The target was excinuclease ABC subunit A from Stenotrophobium rhamnosiphilum.

Target sequence, possibly a single domain: MHFPVADAAGTVDAKAKLDGSVKFYWGDQKHPKVSKTLGTDQTNKKTNAFNKGDKEACEWAWLSAMITMQNRAKQLGADAIINLQSIYQNQDFVSATEYECGVGTFTGGVALRGEFVKL

Starting minibinder: MSLRELLDALEREHNQFMDDTRERGERALSRLSPATKETIAREISVRITIAETLAAALEREIDRRIREAQ

Modelled complex:
């Protein structure tokens, strides 16, 4: 399933946990000129989806993945993550506005890949 | 093994557990009555939630140690 990044980023929990110290640019979204590349990385997060709405479970998995990526960016001294994309079940989904979530009876999952940079 | 490598290994092993538990749970439920399905599904969900909570706590602790080592 696909969901809006803006909805996931707009939750109270996302605003509390994603502190703005690292900027996120999804897919081909325009970003400032890159001064240095610091590497690429990925993460795969799964959450309980039982007795939850699909979107709710997916937003938790998305936030979990974004927190991990933010922490890795901070550890590398990155200003931003660019070309951020979904890679759920090793299938690329590139969008400036949406992410992919695999959600079923028991679990929802979000897998992301991005490039860590200095702007 | 570096702390970064430990984080990657934790994520990989936890995701394997989550996938295995989901697959086994779905297979088991396909053979049960509706009433029994609900009870068993809830028990599986509790195990998933406990595992998720523990994995998140371990990740937070490992990240804290990485930050302190920098």
């Amino acid at each position: 399933m696909h969901f809006p990044v803006a909805d996931a980023a707009g939750t109270v929990d996302a605003k509390a946990k994603l502190d703005g110290s690292v900027k996120f640019y999804w897919g081909d979204q325009k970003h400032p000129k890159v001064s240095k590349t610091l590497g690429t990385d990925q993460t795969n997060k799964k959450t309980n989806a039982f007795n939850k709405g699909d979107k709710e479970a997916c937003e938790w998995a998305w936030l979990s993945a974004m927190i991990t990526m933010q922490n890795r960016a901070k550890q590398l001294g990155a200003d931003a993550i660019i070309n951020l994309q979904s890679i759920y079940q090793n299938q690329d989904f590139v969008s400036a506005t949406e992410y992919e979530c695999g959600v079923g009876t028991f679990t929802g999952g979000v897998a992301l890949r991005g490039e860590f940079v200095k702007l | 093994m570096s702390l970064r490598e430990l984080l990657d290994a934790l994520e990989r092993e936890h995701n394997q557990f989550m996938d295995d538990t989901r697959e086994r749970g779905e297979r088991a439920l396909s053979r049960l009555s509706p009433a029994t399905k609900e009870t068993i599904a809830r028990e599986i969900s509790v195990r998933i939630t406990i595992a998720e909570t523990l994995a998140a706590a371990l990740e937070r602790e490992i990240d804290r140690r990485i930050r302190e080592a920098q």

Every structure and effect on binding described here was a prediction, presumably a reasonable guess, and none was measured.

The first variant put phenylalanine in place of Ser45 and tyrosine in place of Ile48, in the binder's second helix. Ser45 had hydrogen-bonded to target Asn48 and rested against Phe50, while Ile48 lay against target Asn48, Phe106 and Thr107. The modelled interaction became much weaker, and no reliable pose emerged. Two aromatic rings probably overcrowded this closely fitted patch.

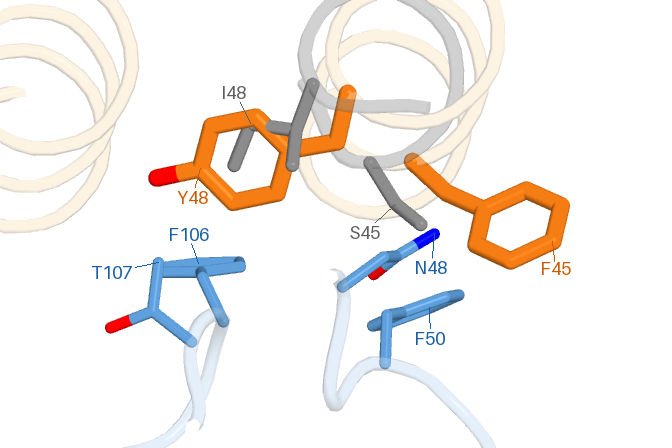
Phe45 and Tyr48 near target Asn48, Phe50, Phe106 and Thr107, with old side chains gray, new ones orange and target residues blue. Dashes in these pictures mark polar contacts in a single prediction; the description keeps to bonds found in a majority of the models.

Next came glutamine in place of Glu26, a first-helix residue against target Phe106, and valine in place of Ile66, a second-helix residue against target Gln75. This variant was far inferior by the score and could not be placed with confidence. The original contacts did not explain so large an effect from such conservative substitutions.

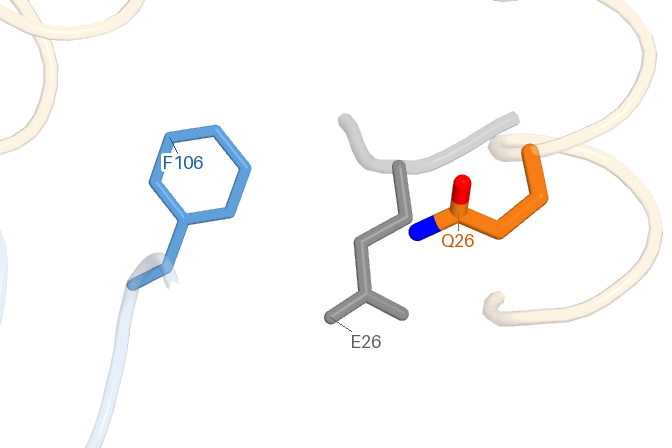
Glutamine in place of Glu26 near target Phe106, with the variant laid onto the earlier design's pose.

Alanine in place of Ile48 was paired with lysine in place of Glu59, which had formed a salt bridge with target Lys45 and a hydrogen bond with Thr68. The modelled interaction weakened sharply, leaving the binder's position uncertain. Alanine presumably gave up hydrophobic packing, while lysine would have faced another positive charge.

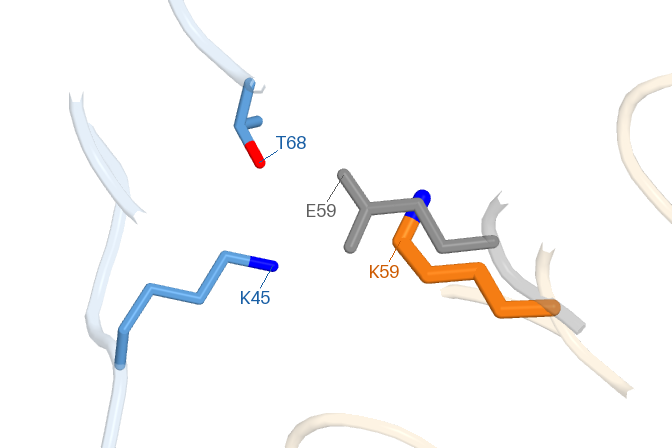
Lysine in place of Glu59, with target Lys45 and Thr68.

Another variant had arginine in place of Glu38, which grazed target Phe50 and Asn51, and glycine in place of Ala41, which sat against target Phe50 and Phe106. It was inferior by the score. Arg38 only skimmed Phe50, and Gly41 hardly reached either ring. Either the charge reversal or the missing methyl group could have been responsible.

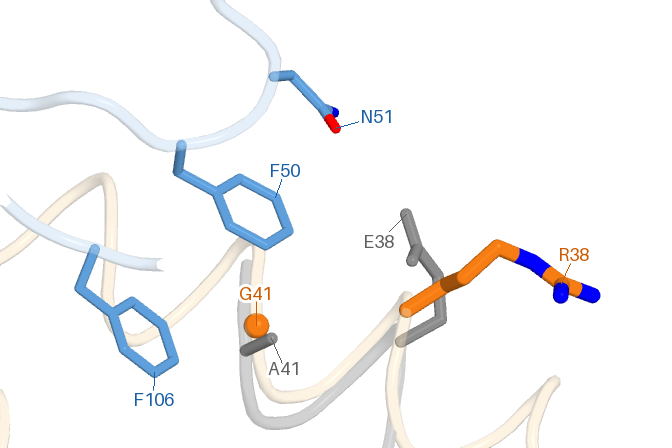
Arg38 and Gly41, with target Phe50, Asn51 and Phe106.

Serine in place of Glu11 came with phenylalanine in place of Leu54. Glu11 had hydrogen-bonded to target Thr43 and the Asn44 backbone and formed a salt bridge with Lys45, whereas Leu54 had no lasting contact. A much weaker modelled interaction followed. Neither new residue held on to the target, and serine was probably too short, besides lacking the charge, to maintain glutamate's network.

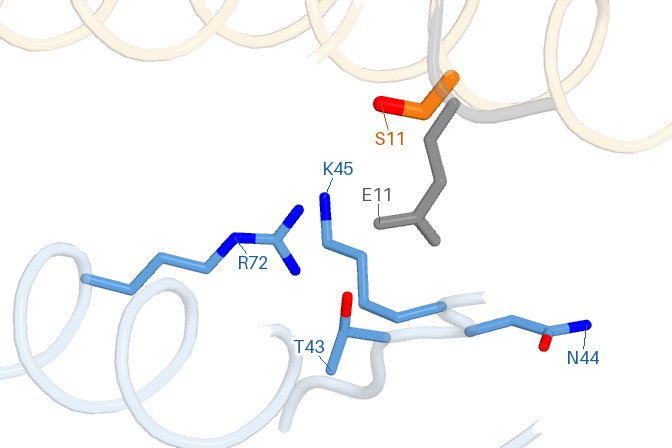
Serine in place of Glu11, with target Thr43, Asn44, Lys45 and Arg72.

In the first helix, leucine in place of Asp8 removed the salt-bridge partner of target Arg72, and alanine in place of Gly25 added a methyl group at the edge of target Phe106. By the score, this was far inferior. Ala25 did settle against Phe106, but Leu8 merely brushed Arg72, so the extra packing may not have repaid the lost charge pair.

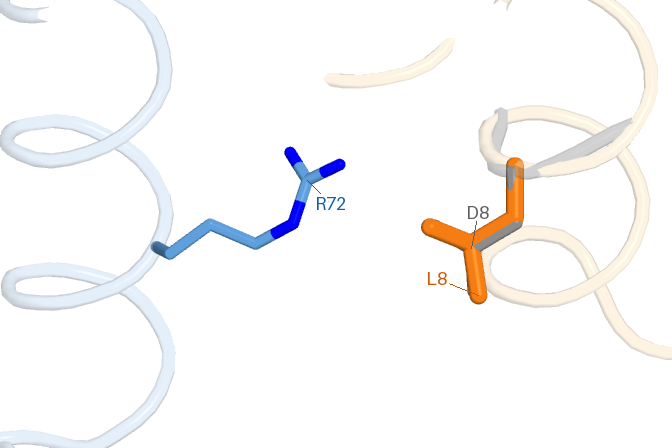
Leucine in place of Asp8, with target Arg72.

Isoleucine in place of Leu29, which touched target Phe106, accompanied leucine in place of Ala41, beside target Phe50 and Phe106. The modelled interaction was much weaker. Leu41 still met both rings and binder Thr49 gained a hydrogen bond to target Asn48, but Ile29 scarcely reached Phe106. The reshaped side chains may have fitted the aromatic patch less well.

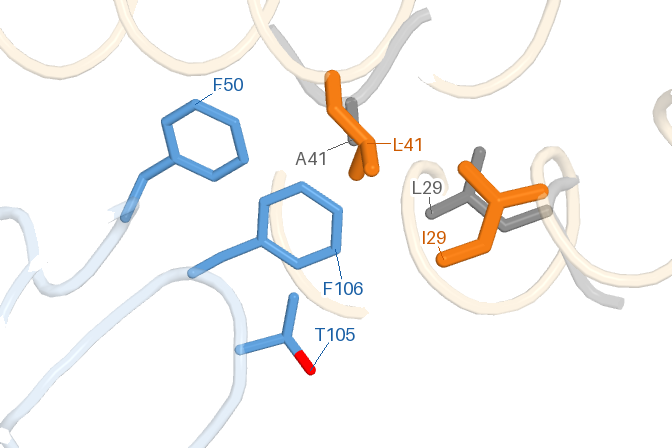
Ile29 and Leu41, with target Phe50, Thr105 and Phe106.

The next variant placed tyrosine in place of Asn15, which had hydrogen-bonded to the target's Asn44 backbone and leaned on Lys46, and phenylalanine in place of Gly25, near target Phe106. It proved far inferior by the score and yielded no trustworthy pose. There was probably too little room for one or both rings.

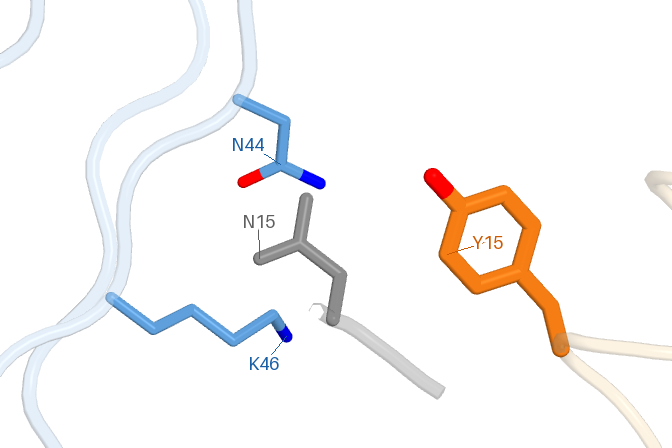
Tyrosine in place of Asn15 near target Asn44 and Lys46, with the variant laid onto the earlier design's pose.

Glutamine in place of Arg22, a first-helix residue lying against target Phe106, was combined with glycine in place of Ala41. The modelled interaction grew stronger, and this variant replaced the starting design as the current lead. Gln22 nestled against target Gly104 and hydrogen-bonded to the backbone of Phe106 and Thr107. Binder Glu26 moved from Phe106 to hydrogen bonds with Thr105, and binder Met18 reached Thr107, although Ile48 lost contact with it. Gly41 again hardly touched the rings. An amide can both donate and accept hydrogen bonds, which plausibly suited this stretch of backbone, but neither substitution was tested alone.

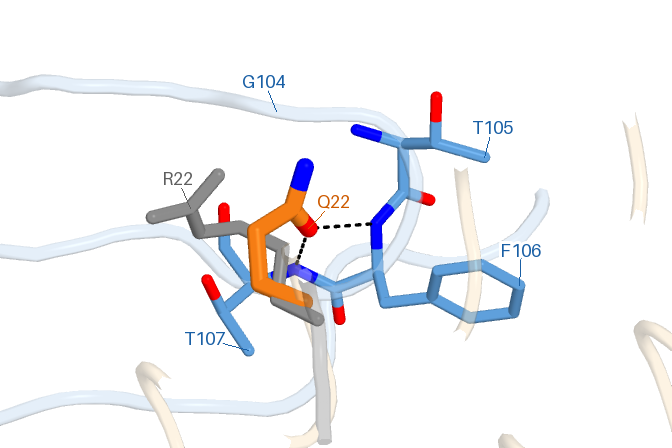
Glutamine in place of Arg22, with target Gly104, Thr105, Phe106 and Thr107.

The current lead then received leucine in place of both Arg4 and Asp19. Arg4 had paired with target Asp41, lain along Arg72 despite their like charges, and hydrogen-bonded to Gln75. Asp19 had formed a salt bridge with target Lys46. The result was far inferior by the score. Leu4 only grazed Gln75, and Leu19 lay against Lys46 with no charge to offer, suggesting that hydrophobic contact could not replace these polar pairings.

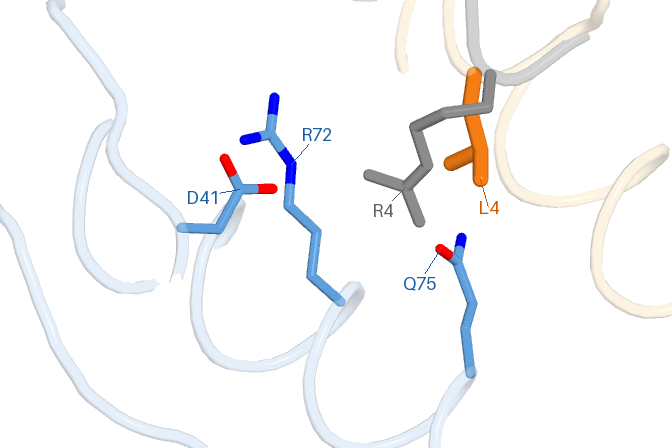
Leucine in place of Arg4, with target Asp41, Arg72 and Gln75.

Aspartate in place of Glu52 came with glutamate in place of Ile66. Glu52 had hydrogen-bonded to target Thr47 and the Asn48 backbone, and Ile66 had rested on target Gln75. The modelled interaction weakened. Neither new residue kept a steady contact, while binder Leu32 and Lys37 picked up target Phe106 and Phe50, hinting at a shifted pose. Aspartate, one carbon shorter, probably could not span the gap.

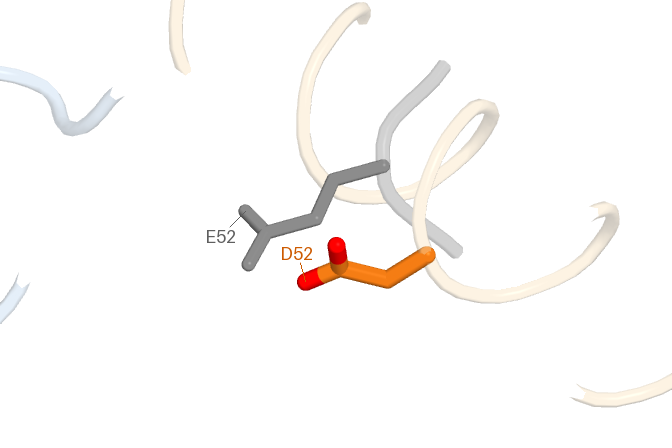
Aspartate in place of Glu52, with the old binder laid onto the new pose and no target residue near enough to draw.

Valine in place of Asn15, the hydrogen-bond partner of the target's Asn44 backbone, was tried with asparagine in place of Ser45, which engaged target Asn48 and Phe50. The score rated this inferior to the current lead. Val15 lay against Asn44 and Lys46 but could not make the side-chain hydrogen bond. Asn45 kept serine's contacts, yet binder Glu52 lost its bond to target Thr47 and Glu38 its bond to Asn51. These losses may have outweighed a new bond from binder His14 to the Lys46 backbone.

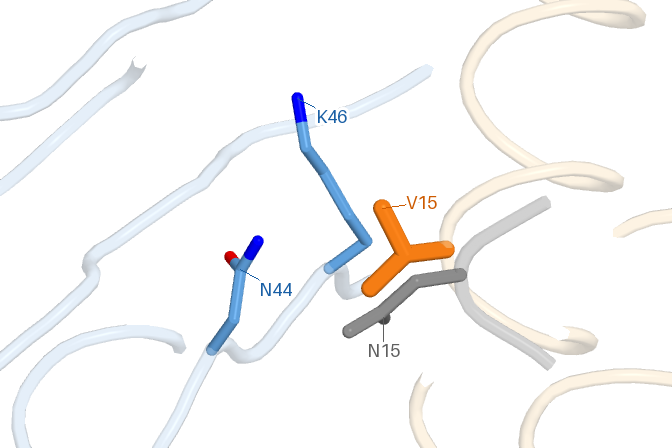
Valine in place of Asn15, with target Asn44 and Lys46.

In the second helix, aspartate in place of Thr49, which just reached target Asn48, was joined by asparagine in place of Asp63, which hydrogen-bonded to target Asn71 and Gln75. The variant was superior by the score and became the current lead. Asp49 hydrogen-bonded to Asn48, as did the backbone of binder Ser45. Asn63 kept the bond to Gln75 and now simply rested against Asn71. The fuller network around Asn48 was a plausible cause, though the two contributions could not be separated.

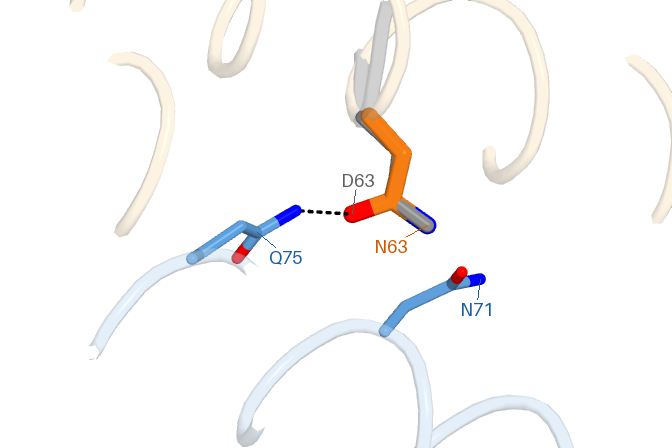
Asparagine in place of Asp63, with target Asn71 and Gln75.

Leucine in place of Ala9 and glutamine in place of Arg31 altered first-helix positions with no lasting target contact. The modelled interaction was essentially unchanged, and the current lead stayed. The new side chains likewise remained clear of the target, which probably explained the indifference.

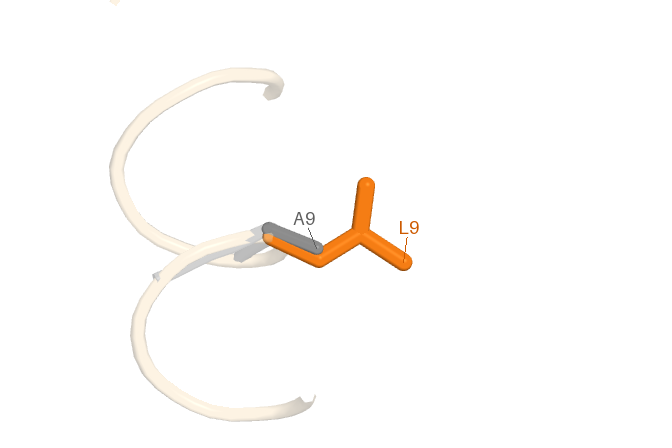
Leucine in place of Ala9, with no target residue near enough to draw.

Arginine in place of Glu11, the partner of target Thr43, Asn44 and Lys45, was paired with aspartate in place of Glu26, which bonded to the side chain and backbone of target Thr105. The modelled interaction became far weaker. Arg11 lost the network and brought a positive charge close to Lys45, Asp26 kept only the side-chain bond, and binder Glu59 lost its bond to target Thr68. Together with the serine variant, this suggested that position 11 needed both reach and negative charge.

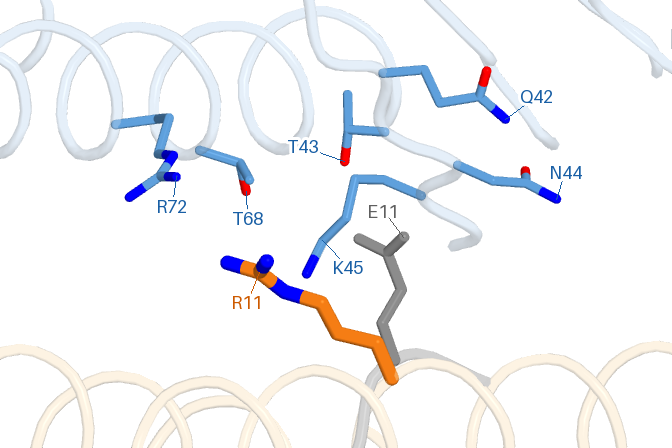
Arginine in place of Glu11, with target Gln42, Thr43, Asn44, Lys45, Thr68 and Arg72.

Serine in place of Thr36, which had no steady contact, came with aspartate in place of Arg42, which skimmed target Phe50. By the score the variant was about level with the current lead, which was retained. Ser36 stayed clear and Asp42 only brushed target Phe50 and Asn51, so even a charge reversal seemed tolerable at this rim.

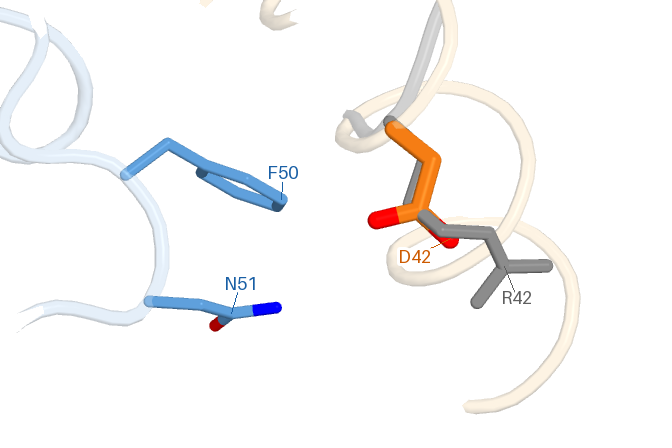
Aspartate in place of Arg42, with target Phe50 and Asn51.

The best design therefore carried Gln22, Gly41, Asp49 and Asn63. It was far superior to the start by the score, and its interface was predicted with confidence.

Final sequence: MSLRELLDALEREHNQFMDDTQERGERALSRLSPATKETIGREISVRIDIAETLAAALEREINRRIREAQ

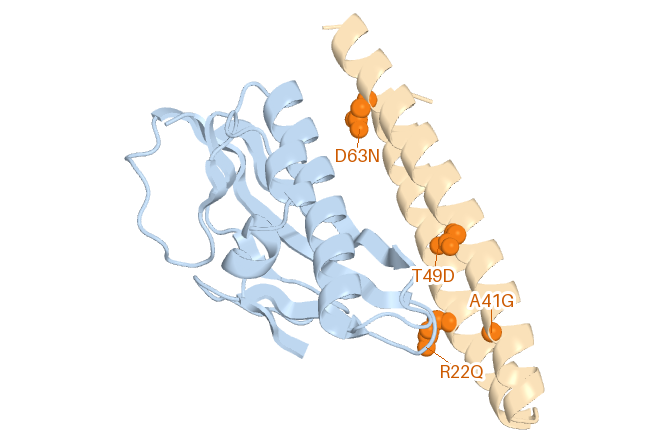
The final complex, with the target pale blue, the binder pale orange and side chains that differ from the start as orange spheres.

Although substitutions were only ever tested in pairs, the predictions favored a largely polar binder fitted along the target strand from Thr43 to Asn48. That meant long acidic side chains at binder positions 11, 52 and 59, an acid at 19 facing target Lys46, an amide at 15, and serine at 45 and aspartate at 49 around target Asn48. At the target's Gly104 to Thr107 stretch, they favored binder Gln22 and Glu26 for hydrogen bonds, with Leu29, Ile44 and Ile48 covering Phe106. Binder Arg4, Asn63 and Ile66 met the target helix around Gln75, while positions 9, 31, 36 and 42 appeared tolerant. The predictions argued against aromatic bulk at close contacts, positive charge facing target Lys45, shortened hydrogen-bonding side chains, and leucine in place of salt-bridge partners.